# Editing a minibinder against a CHAP domain

The starting design is a helical minibinder of 65 residues, directed at a CHAP domain-containing protein from Bacillales.

Target sequence: MACSISTLGEVIAAEIGTTESPAGSNKTKYGAWYGLDGNPWCDMFQAWCANQVGALDICGKYAYTPSHANFFQNKGAWYTNPQKGDYAFFHNDTRICHIGWVEKVIDNDTVQTIEGNTGNDSDADGGQVQRRKRSISGTRSLYIAGFGRPAYVSG

Starting design: DEQRMVEAMRNSQNFKNLVKVLKKEGASEDAFRWAVDNYARSQGVSDPVVKGKLLKIFKRLYKEN

Here is the predicted structure of the unmutated complex.
């Protein structure tokens, strides 16, 4: 089922402030829904949000972020320049490891994202759903490798 | 003791769920390492030597499923 950028974004933004319960446990309603509770949940969060608006077909349903990046790459929907509504895929030293939803493009190197599994002094394994400002070029240990662009409808 | 690790993993719901994810989302060397990191976390295991043993066991049991 197709959705607009704003429809998905409202669901994602409404989750800001959600935390793990207990703290440090990686246990969230997103992992419980996905069937991998207690595991890193940045992508399960995005899947949960897309599910709330019936958009899993255009957004993908993944726990493993490299496969989620491949989903967009295989569809020809992988870009180096961000747009609002994209998924930003973060890369560490070795692999794609984290994901955010682009709420706003700030400048040529900066996006504002909404992310799960962030905060608490951790960029990619924190305990919250939080809005972040992220450098695309980043550092060697964390940068944005690319953007997956769901096939949203107008409106 | 390795046999105990094998049986613990075989009977783990976390392992069974991770196998389902790998079958759906793709299995590669990196995906197996990702899954084993997740399994090890669920078991309270952080020792890299033990995680290396878990990786071999995981791959063996994955082939059986």
């Amino acid at each position: 089922m197709a959705c607009s950028i704003s429809t998905l974004g409202e669901v994602i933004a409404a989750e800001i402030g959600t935390t793990e319960s207990p703290a440090g446990s990686n246990k969230t309603k997103y992992g419980a829904w996905y069937g991998l509770d207690g595991n890193p949940w940045c992508d399960m969060f995005q899947a949960w949000c897309a599910n709330q608006v019936g958009a899993l077909d255009i957004c993908g349903k993944y726990a493993y972020t490299p496969s989620h990046a491949n989903f967009f790459q295989n569809k020809g929907a992988w870009y180096t320049n961000p747009q609002k509504g994209d998924y930003a895929f973060f890369h560490n030293d070795t692999r794609i490891c984290h994901i955010g939803w682009v709420e706003k493009v700030i400048d040529n190197d900066t996006v504002q994202t909404i992310e799960g599994n962030t905060g608490n002094d951790s960029d990619a394994d924190g305990g919250q759903v939080q809005r972040r400002k992220r450098s695309i070029s980043g550092t060697r240990s964390l940068y944005i490798a690319g953007f997956g662009r769901p096939a949203y409808v107008s409106g | 003791d390795e046999q105990r690790m094998v049986e613990a993993m075989r009977n783990s719901q976390n392992f069974k769920n991770l196998v389902k994810v790998l079958k759906k989302e793709g299995a590669s060397e990196d995906a197996f390492r990702w899954a084993v990191d997740n399994y090890a976390r669920s078991q309270g295991v952080s020792d890299p030597v033990v995680k290396g043993k878990l990786l071999k066991i995981f791959k063996r049991l994955y082939k059986e499923n």

The binder meets the target with its second and third helices. On helix 2, L18 and V21 rest against target L36, while N17 and K24 hydrogen-bond to the backbone of target G35 and K61. Binder E25 hydrogen-bonds to target Y34, the backbone of A63 and Y64, and S67, and lies against Y62.

On helix 3, A31 and W34 pack against target Y64, with W34 also covering A63, and N38 touches target N39. Binder D30 hydrogen-bonds to Y64 and forms a salt bridge with target R95, while binder R41 pairs with target D125.

All structures and outcomes here come from computed predictions, not measured affinities. Each design is made from, and compared with, the best so far, called the working design.

## 1. V21→I

The edit V21→I gives a predicted loss. Valine at this helix 2 position packs against target L36; isoleucine, one carbon larger, keeps that contact and also reaches target Y34. The added contact does not explain the loss, though the larger side chain may fit less comfortably. V21 stays.

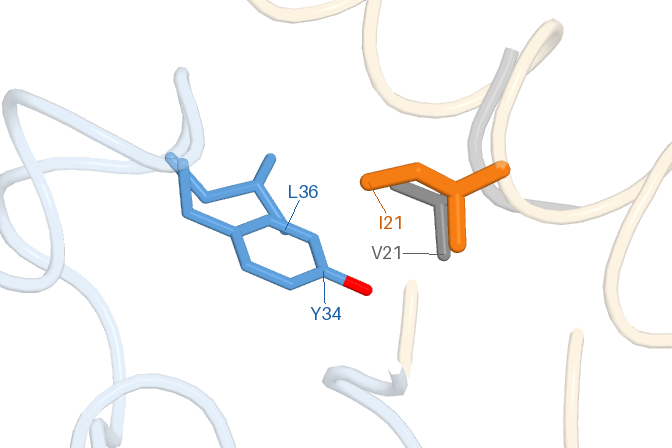
V21→I beside target Y34 and L36, with the old side chain in gray, the new one in orange and target residues in blue. Throughout, dashed lines are the polar contacts of just the one model drawn; some don't hold up in repeat predictions, and the text doesn't count them.

## 2. N14→L and D30→G

Together, N14→L and D30→G produce a predicted gain. Position 14, on helix 2, only grazes target L36 and N39 with either side chain. On helix 3, glycine gives up the salt bridge to target R95 and hydrogen-bonds to target Y64 through its backbone.

Elsewhere, binder N38 gains a hydrogen bond to target N39, while E25 loses its bonds to Y64 and S67, and A31 its bond to Y64. These changes offer no clear account of the gain, and neither edit can be credited alone. Both enter the working design.

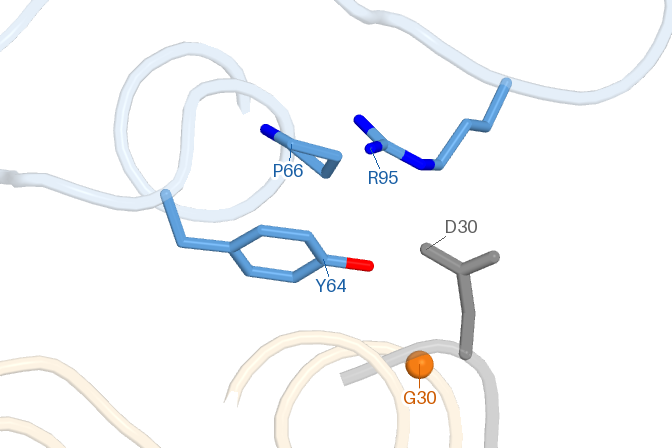
D30→G with target Y64, P66 and R95.

## 3. S28→D

The predicted effect of S28→D is neutral. This residue lies in the loop between helices 2 and 3, where serine and aspartate alike only brush target Y64. Binder A31 recovers its backbone hydrogen bond to Y64, without evident benefit. The position seems peripheral enough to tolerate a charge, and S28 is retained.

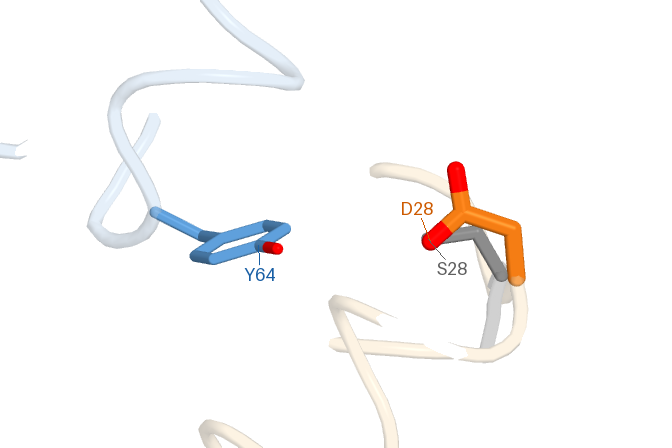
S28→D next to target Y64.

## 4. V21→A and R41→H

A large predicted loss follows from V21→A with R41→H. Alanine hardly reaches target L36, against which valine packs. On helix 3, R41 by now only skims target G38, N39 and P40, and histidine makes no lasting contact. Weaker hydrophobic packing at position 21 is a plausible cause, but the paired edit prevents a firm assignment. Neither is kept.

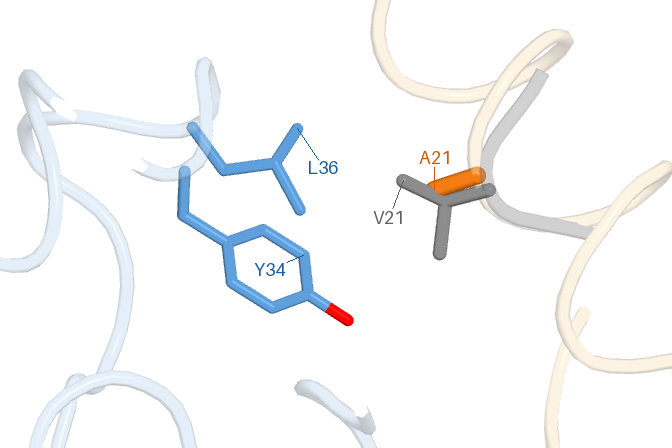
V21→A with target Y34 and L36.

## 5. E25→R

For E25→R, the predicted effect is strongly negative. In the working design, this helix 2 glutamate hydrogen-bonds to target Y34 and the backbone of A63, and packs against Y34 and Y62. With arginine, the binder cannot be placed reliably. A carboxylate accepts hydrogen bonds, whereas the longer, positively charged arginine donates them, so it probably cannot serve the same partners. E25 stays.

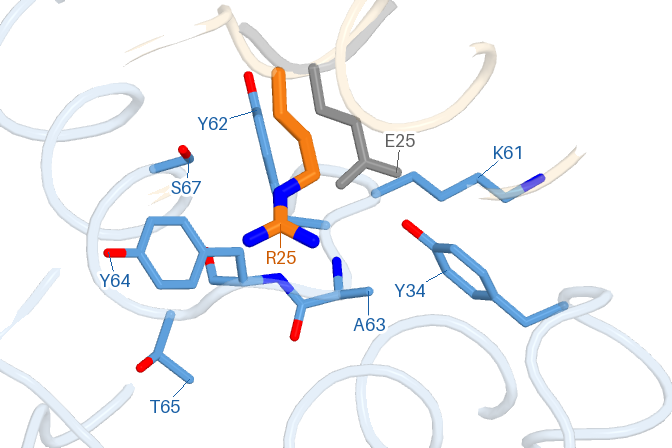
E25→R overlaid on the working design's pose, with target Y34 and the K61–T65 stretch.

## 6. G30→D and R41→K

Combining G30→D with R41→K gives a predicted loss. Aspartate restores the salt bridge to target R95 and its hydrogen bond to Y64, and the starting design's bonds from binder E25 and A31 return. Lysine trades the faint contacts of R41 for an equally faint one with target N26.

As in design 2, the version with more polar contacts fares worse. Their formation may not repay the cost of displacing water, although the lysine could also be responsible. The working design is unchanged.

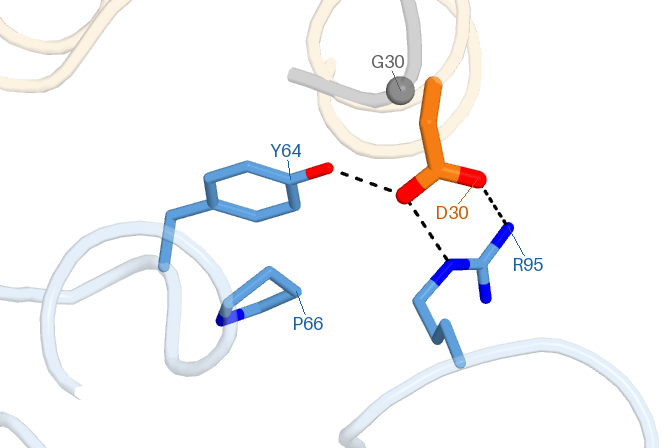
G30→D with target Y64, P66 and R95.

## 7. F32→I

F32→I brings a predicted gain. Neither side chain at this helix 3 position makes sustained contact with the target, so the contacts do not explain the result. The smaller aliphatic residue may alter packing within the binder and thereby the placement of its helices. I32 is carried forward.

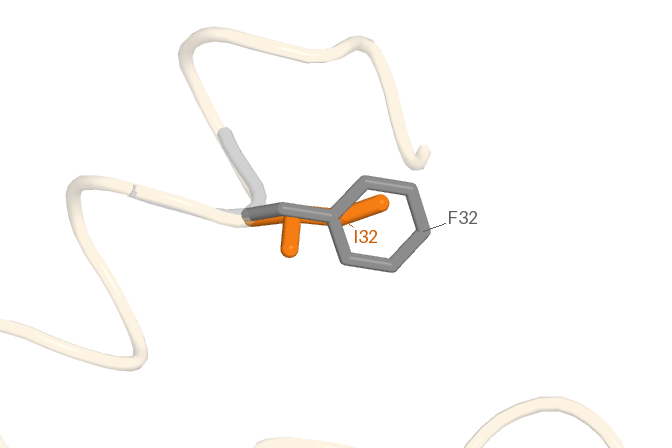
F32→I, with no target residue near enough to be shown.

## 8. E25→D and A31→D

The edits E25→D and A31→D cause a large predicted loss, and leave the binding pose uncertain. Aspartate at 25 keeps the charge but is one methylene shorter, which may put target Y34 and A63 out of reach. Aspartate at 31 introduces a charge where alanine lies against target Y64. Either could disrupt the interface, and both are dropped.

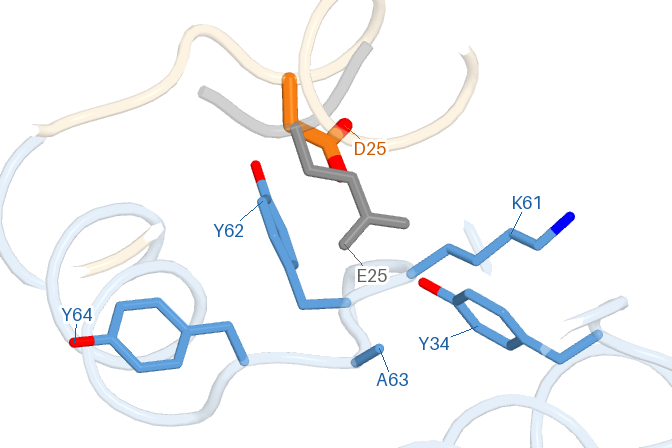
E25→D overlaid on the working design's pose, with target Y34 and K61–Y64.

## 9. L14→V and W34→F

With L14→V and W34→F, the predicted effect is strongly negative, and no dependable pose emerges. Binder W34 covers target A63 and Y64 from helix 3, and the smaller ring of phenylalanine may leave that surface poorly filled. L14 has only marginal contact with target L36 and N39, but valine there could weaken the helix. The causes cannot be separated, and neither edit is kept.

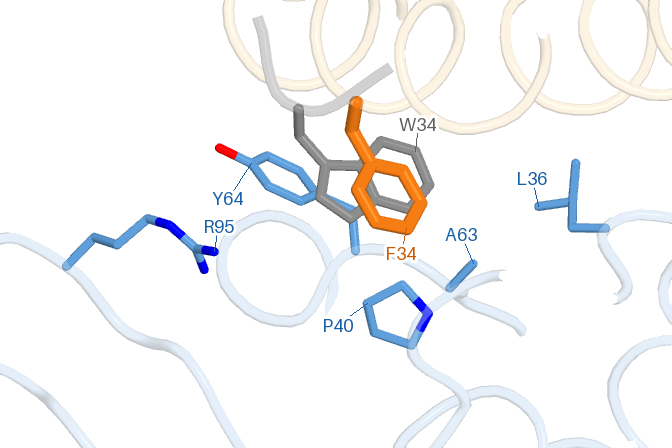
W34→F with target L36, P40, A63, Y64 and R95.

## 10. N17→H

N17→H alone produces a large predicted loss. Asparagine on helix 2 lies against target G35 and hydrogen-bonds to its backbone; with histidine, the position of the binder becomes uncertain. Histidine can also form hydrogen bonds, but its bulkier ring may be unable to do so this close to the target's main chain. N17 stays.

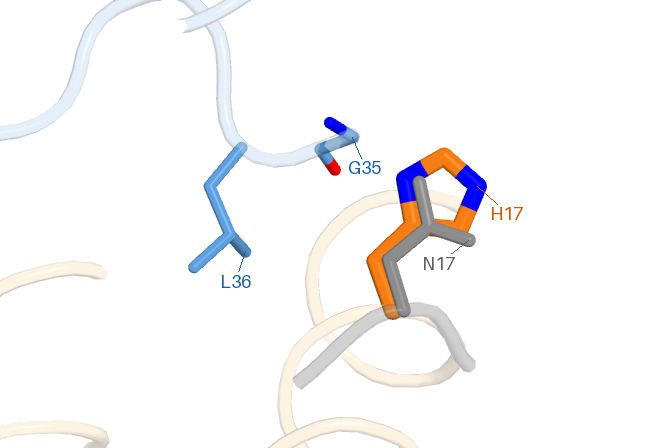
N17→H beside target G35 and L36.

## 11. E25→A

The predicted loss from E25→A is large. Alanine still touches target Y62 but cannot make the hydrogen bonds to Y34 and A63. Binder V21 also loses contact with target Y34, and binder N38 its bond to N39. This suggests that the glutamate helps seat both helices, and it is retained.

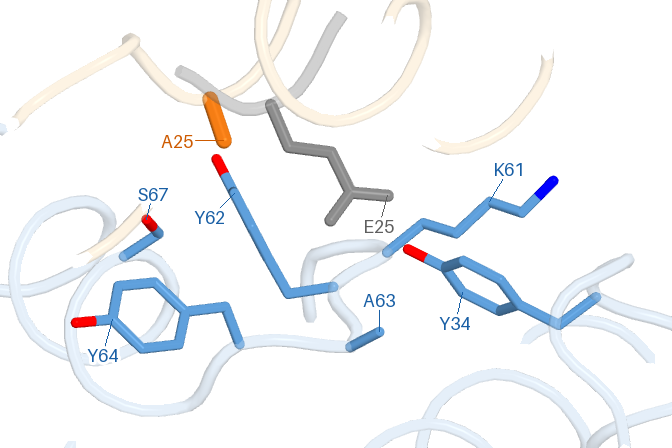
E25→A with target Y34, K61–Y64 and S67.

## 12. E25→V and G30→L

Pairing E25→V with G30→L has a strongly negative predicted effect, with no reliable placement of the binder. Valine has no polar group to offer target Y34 or A63. Leucine adds bulk where the glycine backbone hydrogen-bonds to target Y64, and may crowd that approach. Their separate effects are unknown, and both are discarded.

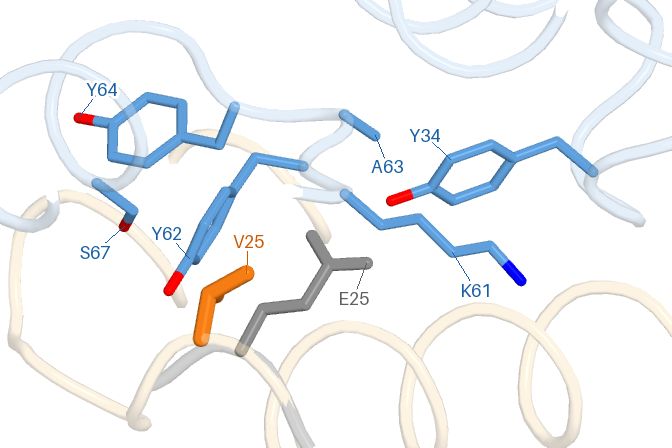
E25→V overlaid on the working design's pose, with target Y34, K61–Y64 and S67.

## 13. N38→L

The edit N38→L yields a predicted gain. Asparagine on helix 3 both packs against target N39 and hydrogen-bonds to it; leucine keeps only the packing. Leucine is similar in size, favors helices more strongly and is easier to remove from water, which may outweigh the lost bond. L38 joins the working design.

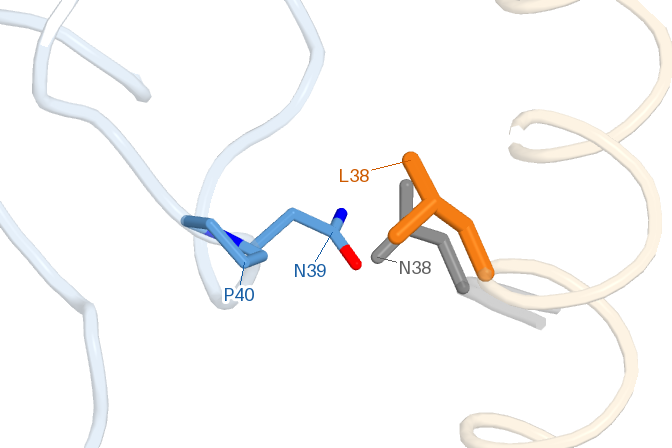
N38→L beside target N39 and P40.

## 14. M5→L

M5→L leaves the prediction essentially unchanged. Position 5 is on helix 1, and neither residue has a persistent contact with the target. Exchanging one helix-favoring hydrophobic side chain for another probably disturbs little. M5 remains.

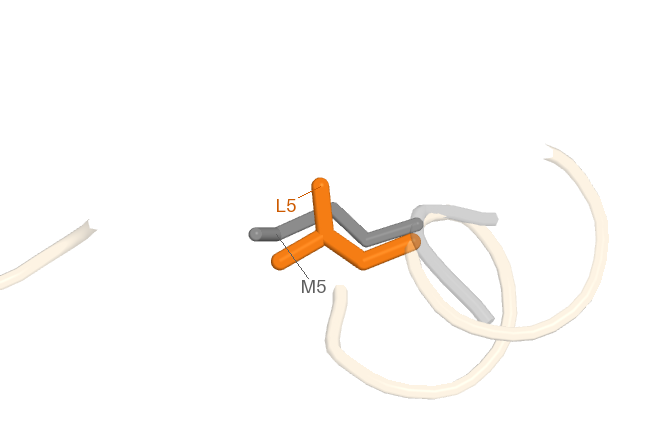
M5→L, with no target residue within drawing range.

## 15. G30→A and A31→M

A large predicted loss accompanies G30→A and A31→M. Alanine at 30 only grazes target Y64, without the backbone hydrogen bond of glycine, while methionine at 31 still packs against that tyrosine. Binder E25 loses its packing on target Y34 and its bond to A63. Added bulk at the start of helix 3 may shift the binder, though either edit could be the cause. Neither is adopted.

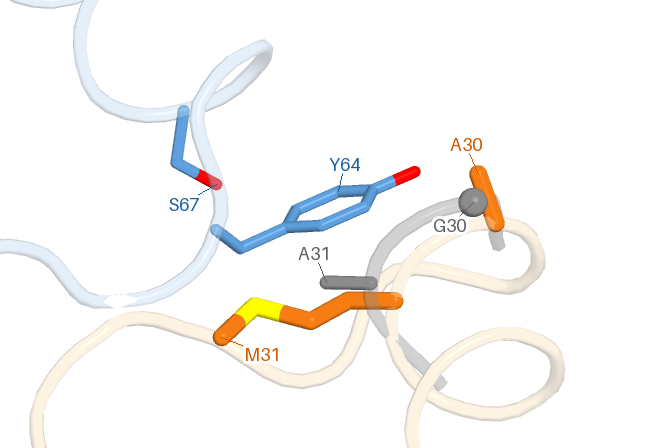
G30→A and A31→M with target Y64 and S67.

## 16. E25→L

The predicted effect of E25→L is strongly negative, and the pose is unresolved. Leucine has roughly the bulk of glutamate and might pack against target Y34 and Y62, but its side chain cannot hydrogen-bond. Filling the space appears insufficient, so E25 is kept.

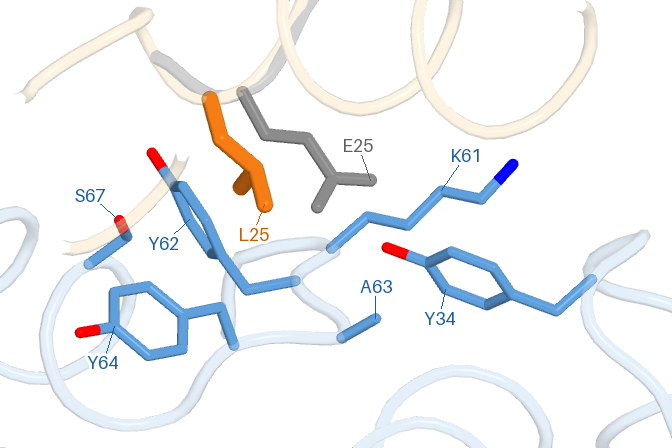
E25→L overlaid on the working design's pose, with target Y34, K61–Y64 and S67.

## 17. E25→W

E25→W gives a predicted loss, milder than those of the preceding replacements here. Tryptophan spreads across target Y62, A63, Y64 and S67 and hydrogen-bonds to the backbone of K61, in place of the bonds to Y34 and A63. Binder R41 gains a bond to target N39, while V21 loses its packing on L36. The broad ring and new bonds may compensate in part, but the working design keeps glutamate.

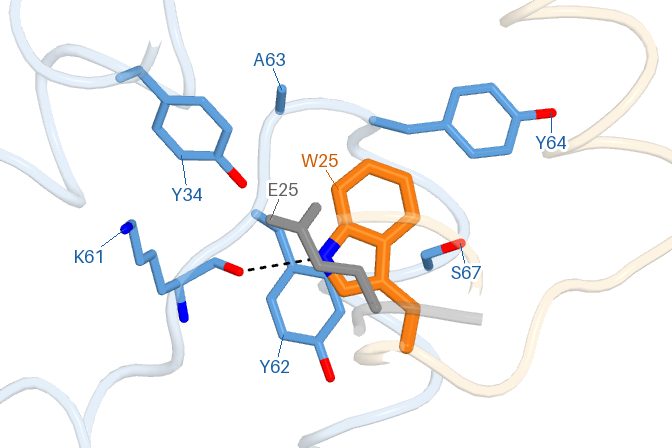
E25→W with target Y34, K61–Y64 and S67.

## 18. E25→F

From E25→F comes a large predicted loss. Phenylalanine packs against target Y62, Y64 and S67, and binder W34 gains contact with target L36. Unlike tryptophan, however, this ring has no hydrogen-bond donor. The comparison suggests that aromatic packing alone cannot replace a well-placed polar group. E25 stays.

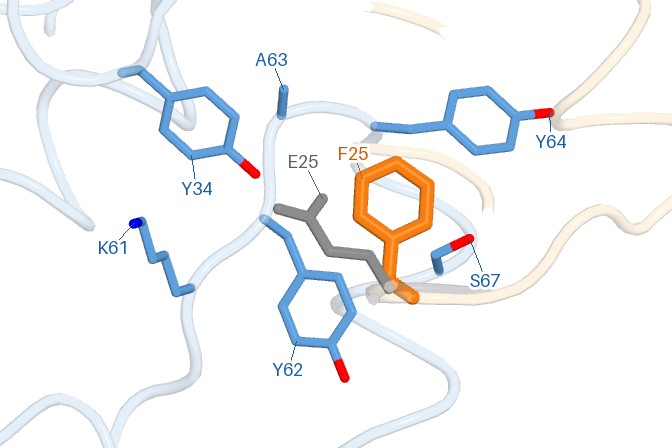
E25→F with target Y34, K61–Y64 and S67.

## 19. V21→A and E25→D

For V21→A with E25→D, the predicted effect is strongly negative. Alanine loses contact with target L36, and aspartate touches Y62 without bonding to Y34 or A63. Binder K24 regains its hydrogen bond to the backbone of target K61. Both shortened side chains seem to fall short of their partners, although their shares of the loss are unknown. Neither edit is kept.

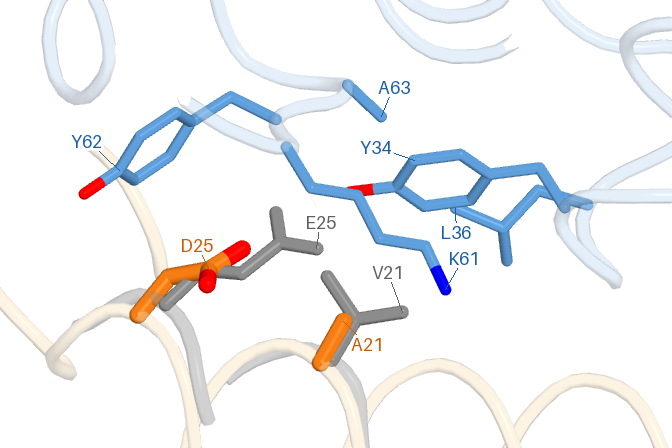
V21→A and E25→D with target Y34, L36, K61, Y62 and A63.

## The final design

The best overall is design 13, which carries N14→L, D30→G, F32→I and N38→L. It shows a large predicted gain over the start, and its interface is modelled with confidence.

Final design: DEQRMVEAMRNSQLFKNLVKVLKKEGASEGAIRWAVDLYARSQGVSDPVVKGKLLKIFKRLYKEN

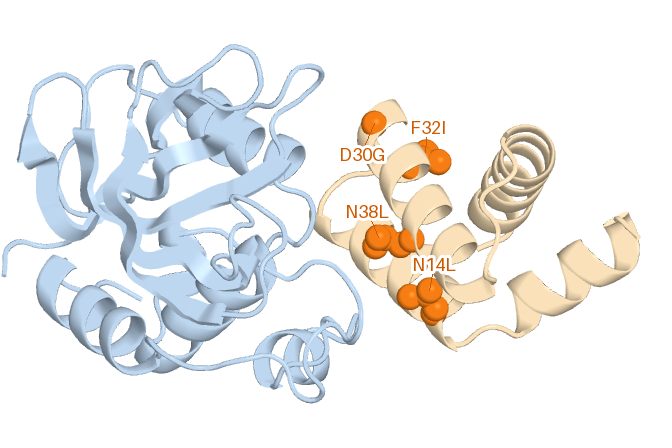
The whole final complex, with the target in pale blue, the binder in pale orange and side chains that differ from the start as orange spheres.

## What the target wants from a binder

On helix 2, the predictions favor glutamate at 25, hydrogen-bonded to target Y34 and the backbone of A63 and packed against Y34 and Y62. Every replacement tried gives a predicted loss, with tryptophan the least costly. They also favor asparagine over histidine at 17, against the backbone of target G35. Binder L18 and V21 cover target L36; L18 is untested, while valine at 21 outperforms isoleucine and both designs containing alanine.

On helix 3, the favored arrangement places small residues, G30 and A31, against target Y64, with the large ring of W34 over A63 and Y64. The evidence for these positions comes from paired edits and is less certain. Single edits support leucine at 38, against target N39, and isoleucine at 32, away from the interface.

The predictions argue against shortening the side chains that reach target Y34 and L36, reversing the charge at 25, or adding bulk or charge at 30 and 31. They give no reason to preserve every polar contact: the final design does without the salt bridge to target R95 and the hydrogen bond to target N39.